Biochemist: The target is a bacterial polymerase beta nucleotidyltransferase domain-containing protein: MKAHLKAELRKLRVSIVYLFGSRAIGRTSRLSDVDIGIVLKKSPYEEDTRALYHSLYEIFTGIYPASKLDIVLLQTAPLSLQYSAIKDGKIIYEEDSKSTADYENRVINQYLDFRPVLDLFDRVTMKRYAKA

The starting nanobody, numbered sequentially along its chain, is: QVQLVESGGGLVQAGGSLRLSCAASGITFSKYIAAWYRQDPGKQRALVARIRAEGSTNYDDSVKGRFTISRDNAKNTVHLQMNSLKPEDTAVYYCNAFFFDLVANYWGQGTQVTVSS

Predicted starting complex, target first:
């Protein structure tokens, strides 16, 4: 990633950027081919999310076509989406190594805590096929 | 059956070096997030270093620049090169492997590292 783009992301207090496609989230038909997952240094609930999304779209539409681009604040997303982004996504920006490990370990540990419930639902349910 | 076997621990003087190894059997280690954790007496296990399947690495701040995690896929092993060792690095070091697809989480038995002043 270009140094100019990294400086803009740091100014927005972005900690991690994941690049992942619709395949990374358990494939059903989606309009976007490119999903950008954002992890902030601070709580996303302390930010004006409209201004933040506007700035993020300005940055990434310089790289990807707007019609194919979807940006998600991962910290506000369901755990399954966060897990899928970490599992299948590519990190295209990280501010520092420790913060990335801390976020990813938190998601992994939360997912491990829910594993017995998820295993039961996988055996008796079609949730992955019902997602749109 | 999955096993992670650590080796390379021991007693070393401050300023010295050790190289820890973790040999995996029953899994293809290259597909896993591999990590080294350490446990100080009376404390919980703490992340020291980890390496993702694609090769990117993460380090605790206290070891950054001194320790290096690496992978040898041909030997199905992961290593921790520990340089400039300090007495506060004294701990039991554990190898860990995590695989997203199966939500599989494995631990080794641990190897003691003791750094004398």
């Amino acid at each position: 990633m270009k140094a100019h783009l990294k400086a803009e992301l740091r100014k927005l207090r972005v900690s991690i950027v994941y690049l992942f496609g619709s395949r990374a989230i358990g494939r059903t038909s989606r309009l976007s081919d490119v999903d950008i997952g954002i992890v902030l240094k601070k709580s996303p609930y302390e930010e004006d999310t409209r201004a933040l999304y506007h700035s993020l779209y300005e940055i990434f539409t310089g790289i990807y076509p707007a019609s194919k681009l979807d940006i998600v604040l991962l910290q506000t997303a369901p755990l399954s989406l966060q897990y899928s982004a970490i599992k299948d996504g590519k990190i295209i920006y990280e501010e520092d190594s420790k913060s990335t490990a801390d976020y990813e370990n938190r998601v992994i540990n939360q997912y491990l805590d829910f594993r017995p419930v998820l295993d039961l639902f996988d055996r008796v349910t079609m949730k992955r096929y019902a997602k749109a | 059956q999955v096993q992670l076997v650590e080796s390379g621990g021991g007693l070393v003087q401050a300023g010295g070096s050790l190289r820890l190894s973790c040999a995996a059997s029953g899994i293809t280690f290259s597909k896993y997030i591999a990590a080294w954790y350490r446990q100080d007496p009376g404390k919980q296990r703490a992340l020291v270093a980890r390496i993702r399947a694609e090769g990117s690495t993460n380090y605790d701040d206290s070891v950054k620049g001194r320790f290096t995690i690496s992978r040898d896929n041909a030997k199905n092993t992961v290593h921790l090169q520990m340089n400039s060792l300090k007495p506060e690095d004294t701990a039991v070091y554990y190898c860990n492997a995590f695989f997203f697809d199966l939500v599989a989480n494995y631990w080794g038995q641990g190897t003691q590292v003791t750094v004398s002043s």

Structural biologist: Every binding verdict rests on predicted interfaces, so structures and outcomes alike are computed, not measured.

Biochemist: With F to Y at position 98 and V to W at position 103 in the binder, would the complex be more or less stable?

Structural biologist: Much less stable, the prediction says. Binder F98 packs against target Y83, I108 and L112, and binder V103 against target Y111, L112 and R115. The variant has no reliable pose; tryptophan may be too bulky, but this trial isolates neither mutation.

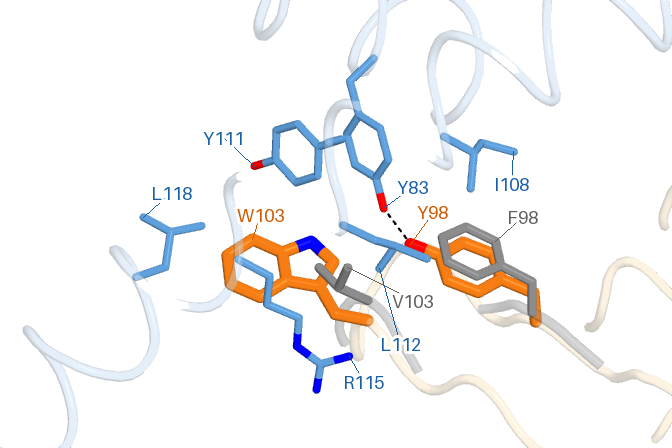
V to W at position 103 and F to Y at position 98 (old gray, new orange), with target Y83 and L112 in blue. In every panel, a dashed line is a polar contact in that particular model; the description keeps to bonds found in a majority of the models.

Biochemist: Do R to T at position 50, T to N at position 57 and N to H at position 105 compromise recognition?

Structural biologist: Yes, predicted recognition suffers badly. Threonine cannot replace binder R50's salt bridge to target E104, a plausible cost. The new contacts are uncertain, including whether position 105 still meets target L112.

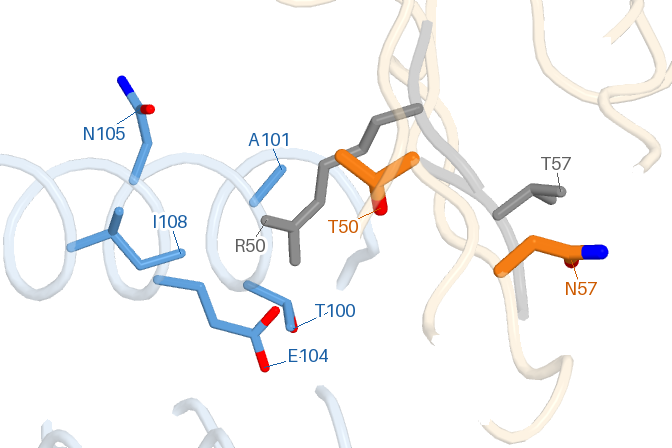
R to T at position 50 and T to N at position 57, with target A101 and E104.

Biochemist: What's your estimate for F to K at position 100: stronger, weaker or preserved binding?

Structural biologist: Weaker, by this estimate. Binder F100 nestles among target Y83, I86, K87 and I108. Lysine gives no dependable pose, and probably suits this largely hydrophobic patch poorly.

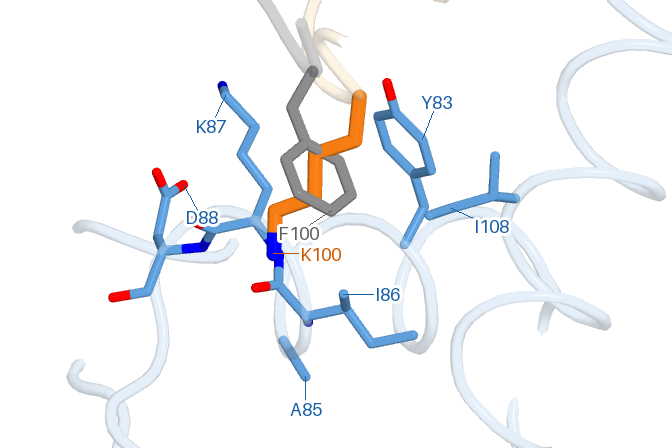
F to K at position 100, superimposed, with target Y83 and I86.

Biochemist: How stable is the complex with R to G at position 50, Y to W at position 59 and F to Y at position 100?

Structural biologist: Far less stable, as modelled. Glycine cannot bridge to target E104. With the pose uncertain, I can't separate that from changing binder F100, or binder Y59, whose backbone hydrogen-bonds to target S97.

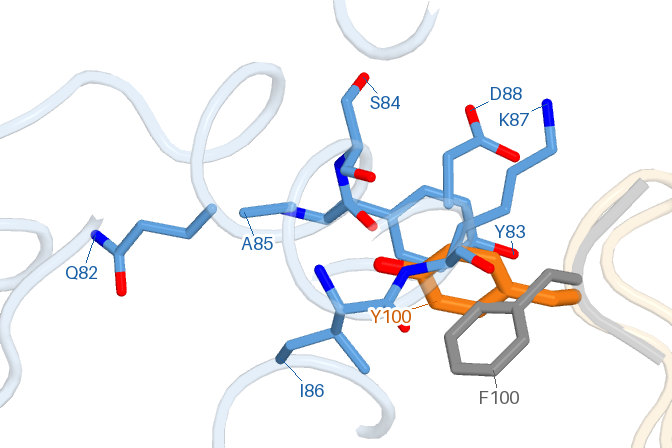
F to Y at position 100, superimposed, with target Y83 and K87.

Biochemist: Is recognition affected by I to P at position 33, F to L at position 100 and L to F at position 102?

Structural biologist: It is predicted to fall sharply. Leucine may underfill binder F100's site, and proline may distort CDR1 near target I108, but no trustworthy pose settles it.

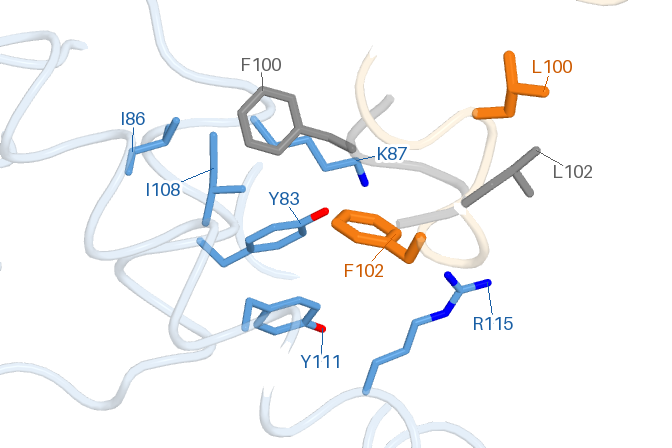
F to L at position 100 and L to F at position 102, superimposed, with target Y83 and R115.

Biochemist: Your estimate for F to V at position 98, F to Y at position 99 and F to I at position 100?

Structural biologist: Much weaker predicted binding. Both binder rings that pack against target Y83 and I108 become smaller, branched side chains. Their placement is unclear, but hydrophobicity alone seems insufficient.

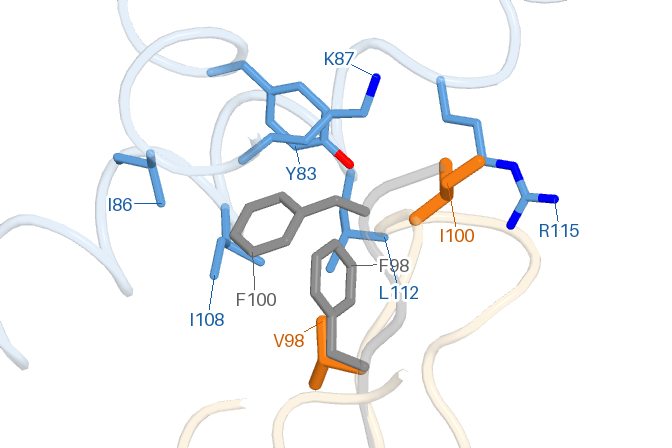
F to I at position 100 and F to V at position 98, superimposed, with target Y83 and I108.

Biochemist: Would A to R at position 104 make the complex more or less stable?

Structural biologist: More stable, by prediction, so this becomes the working design. Alanine grazes target R115 and arginine only grazes target L112, suggesting an indirect benefit. Binder K31 gains packing with target K87 and a salt bridge to target D88, while binder R52 reaches target I91. Binder F100 loses target I108, and binder L102 loses its backbone hydrogen bond to target R115.

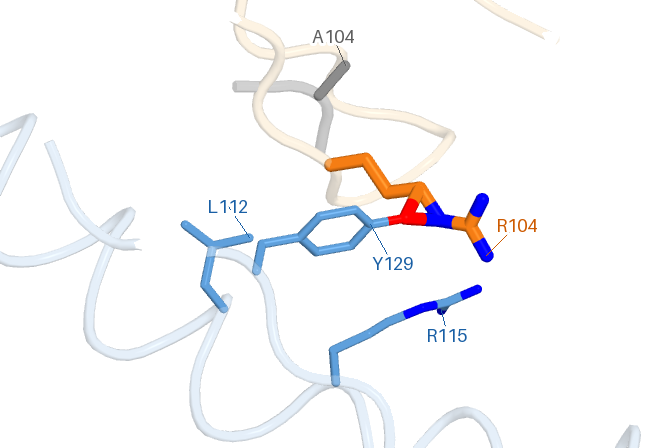
A to R at position 104, with target L112 and R115.

Biochemist: Do F to L at position 100 and D to N at position 101 compromise recognition?

Structural biologist: Yes, severely, in the prediction. The binder gives up a ring against target Y83 and the charge pairing with target K87. Either could matter, and no convincing pose emerges.

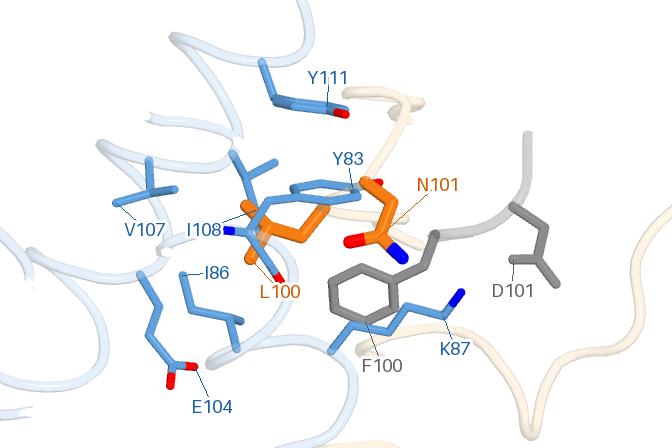
F to L at position 100 and D to N at position 101, superimposed, with target Y83 and K87.

Biochemist: Would you expect E to D at position 54 and S to T at position 56 to strengthen, weaken or preserve binding?

Structural biologist: Strengthen it, by this estimate, and both carry forward. Binder E54 only brushes the target, whereas D54 packs against target K90 and hydrogen-bonds to target I91's backbone. The shorter acid may fit better, though binder T56 also adds light contact with target I91 and E94.

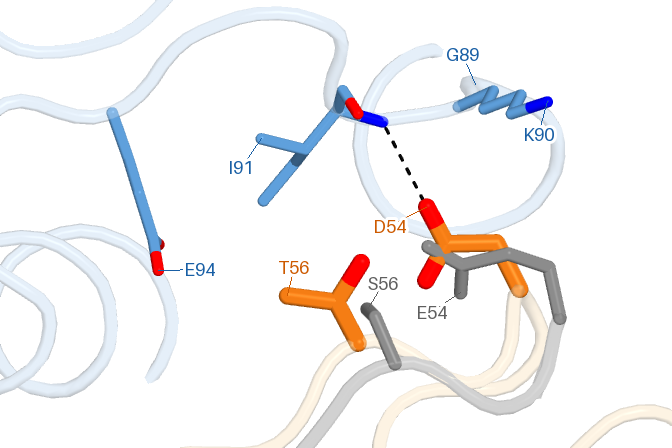
E to D at position 54 and S to T at position 56, with target K90 and I91.

Biochemist: What happens to stability with R to L at position 50 and F to N at position 100?

Structural biologist: The computed complex is far less stable. Its geometry is unreliable, but removing both the salt bridge to target E104 and the ring beside target Y83 probably undermines separate anchors.

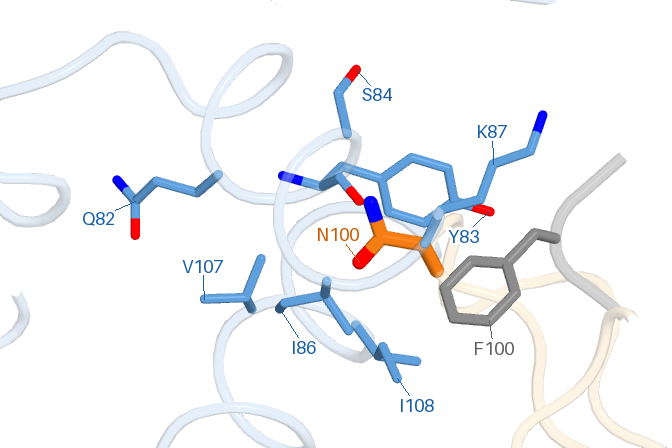
F to N at position 100, superimposed, with target Y83 and I86.

Biochemist: Does recognition change with D to K at position 101, L to I at position 102 and V to T at position 103?

Structural biologist: It is predicted to be far poorer. Lysine could repel target K87, formerly a salt-bridge partner, and threonine brings polarity where valine packs against target Y111. Without a credible pose, both remain inferences.

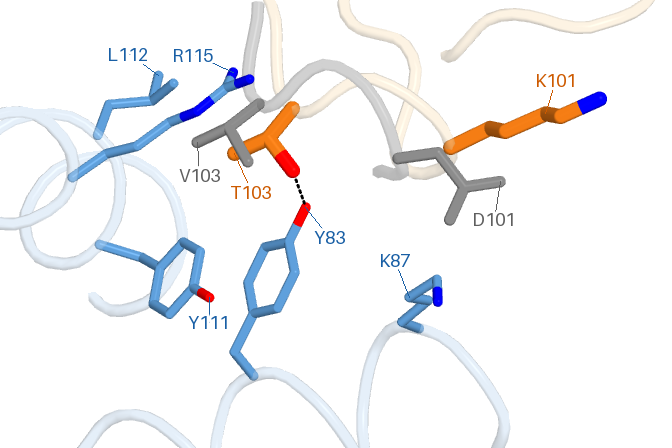
V to T at position 103 and D to K at position 101, with target K87 and Y111.

Biochemist: Your best estimate for D to Y at position 101?

Structural biologist: Binding is expected to weaken greatly. Tyrosine's placement is uncertain, but it cannot keep the salt bridge to target K87. This single mutation suggests the negative charge matters.

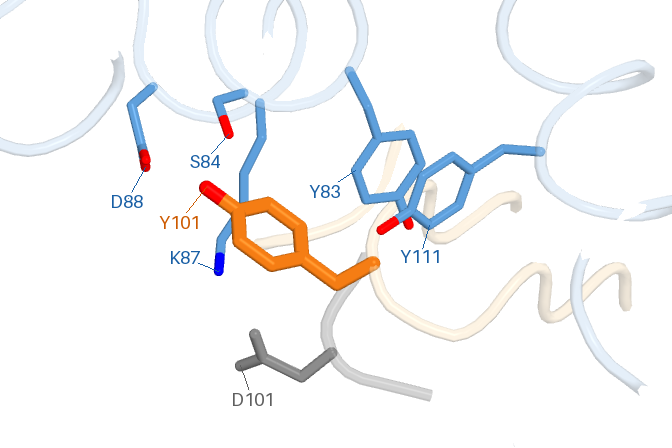
D to Y at position 101, superimposed, with target K87.

Biochemist: Is the complex more or less stable with D to S at position 54 and F to W at position 98?

Structural biologist: Much less stable, as modelled. Serine may lose aspartate's hold on target K90 and I91, and tryptophan may crowd target Y83, I108 and L112. The pose is too uncertain to tell.

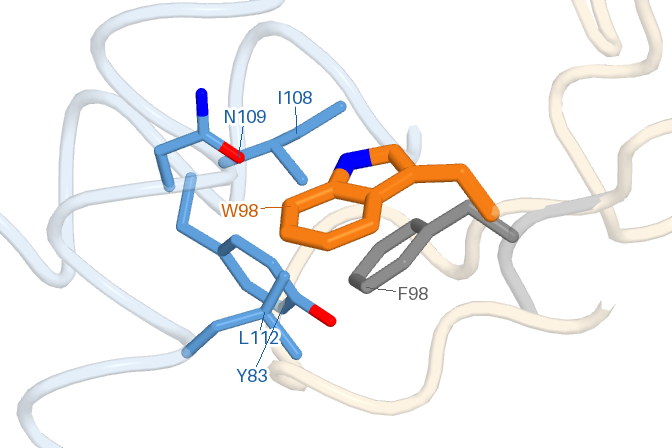
F to W at position 98, superimposed, with target Y83, I108 and L112.

Biochemist: Does Y to K at position 32 compromise recognition?

Structural biologist: Yes, predicted recognition declines. Neither residue steadily contacts the target, so the effect looks indirect. Binder K31 loses target K87 and D88, while at target S97, binder N58's packing gives way to a backbone hydrogen bond from binder Y59.

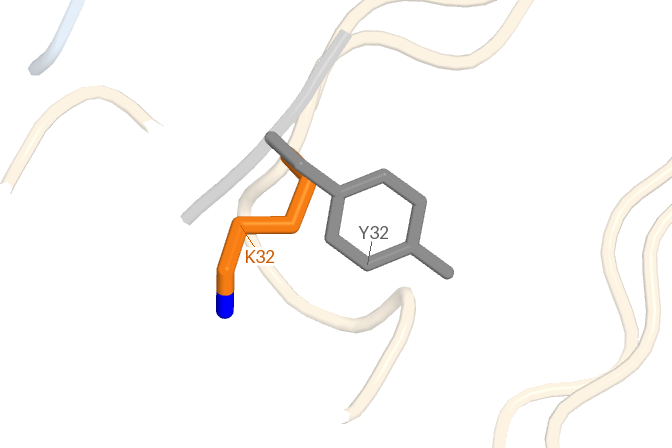
Y to K at position 32, with no target residue close enough to draw.

Biochemist: What's your estimate for N to K at position 58, F to V at position 100 and L to R at position 102?

Structural biologist: Far weaker binding, by this estimate, with no reliable pose. Valine probably cannot cover target Y83 and I86 as the ring does, though replacing binder N58 beside target S97 or adding positive charge near target R115 could also hurt.

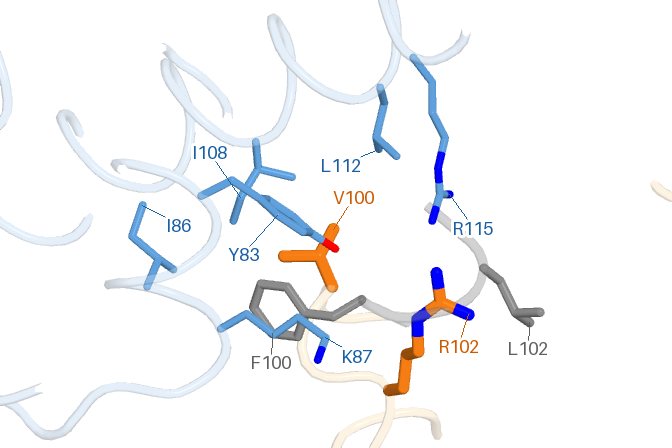
F to V at position 100 and L to R at position 102, with target Y83, I86 and R115.

Biochemist: With R to K at position 104, would the complex be more or less stable?

Structural biologist: About equally stable, as modelled. Both long, positive side chains merely skim target L112. The working design keeps arginine.

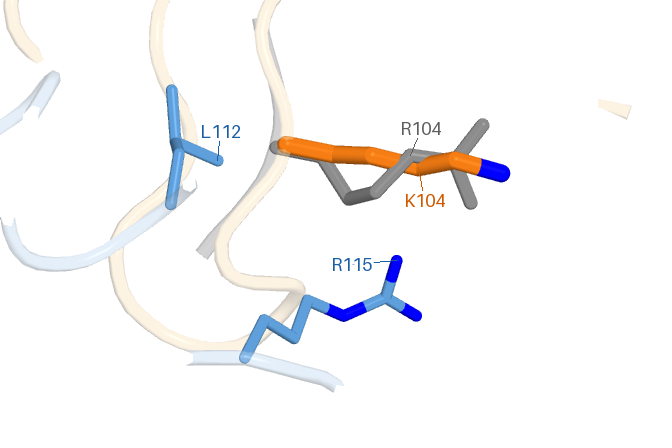
R to K at position 104, with target L112 and R115.

Biochemist: Do Y to K at position 32, F to Y at position 98 and F to D at position 99 compromise recognition?

Structural biologist: No, predicted recognition improves, and all three mutations carry forward. Binder Y98 keeps the packing against target Y83, I108 and L112 and adds a hydrogen bond to target Y83. Position 99 still only brushes that tyrosine, and position 32 makes no lasting contact. Binder R52 gains a hydrogen bond to target G89's backbone, binder N58 gains one to target E94, and binder F100 regains target I108, while binder K31 loses target K87 and D88. Since binder K32 alone fares worse, the gain probably involves Y98, D99 or both.

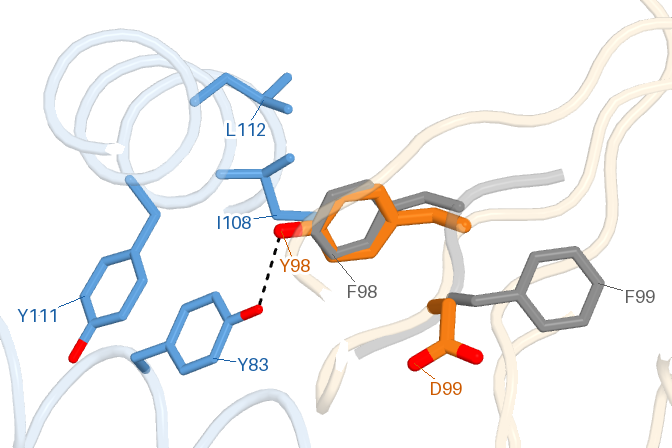
F to Y at position 98 and F to D at position 99, with target Y83, I108 and L112.

Biochemist: Which design is best overall?

Structural biologist: That last one, predicted to bind far better than the start: QVQLVESGGGLVQAGGSLRLSCAASGITFSKKIAAWYRQDPGKQRALVARIRADGTTNYDDSVKGRFTISRDNAKNTVHLQMNSLKPEDTAVYYCNAYDFDLVRNYWGQGTQVTVSS

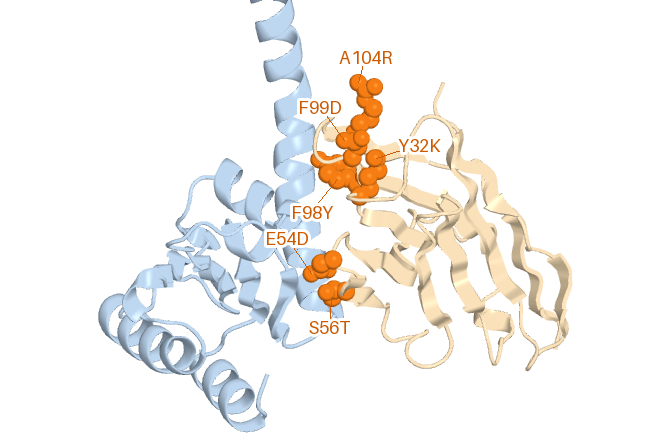
The final complex, target pale blue and binder pale orange, with side chains that differ from the start as orange spheres.

Biochemist: What does this target want from a binder?

Structural biologist: In CDR3, the predictions favor aromatic rings against target Y83 and I108: tyrosine or phenylalanine at position 98, and phenylalanine at 100. They also favor aspartate at 101 opposite target K87, a compact valine at 103 against target Y111, and arginine or lysine at 104. In CDR2, they favor arginines at 50 and 52 paired with target E104, and aspartate at 54 beside target K90, accompanied by threonine at 56. Above all, they argue against replacing binder F100 or removing the charge from binder D101 or R50, though R50 changes only alongside other mutations.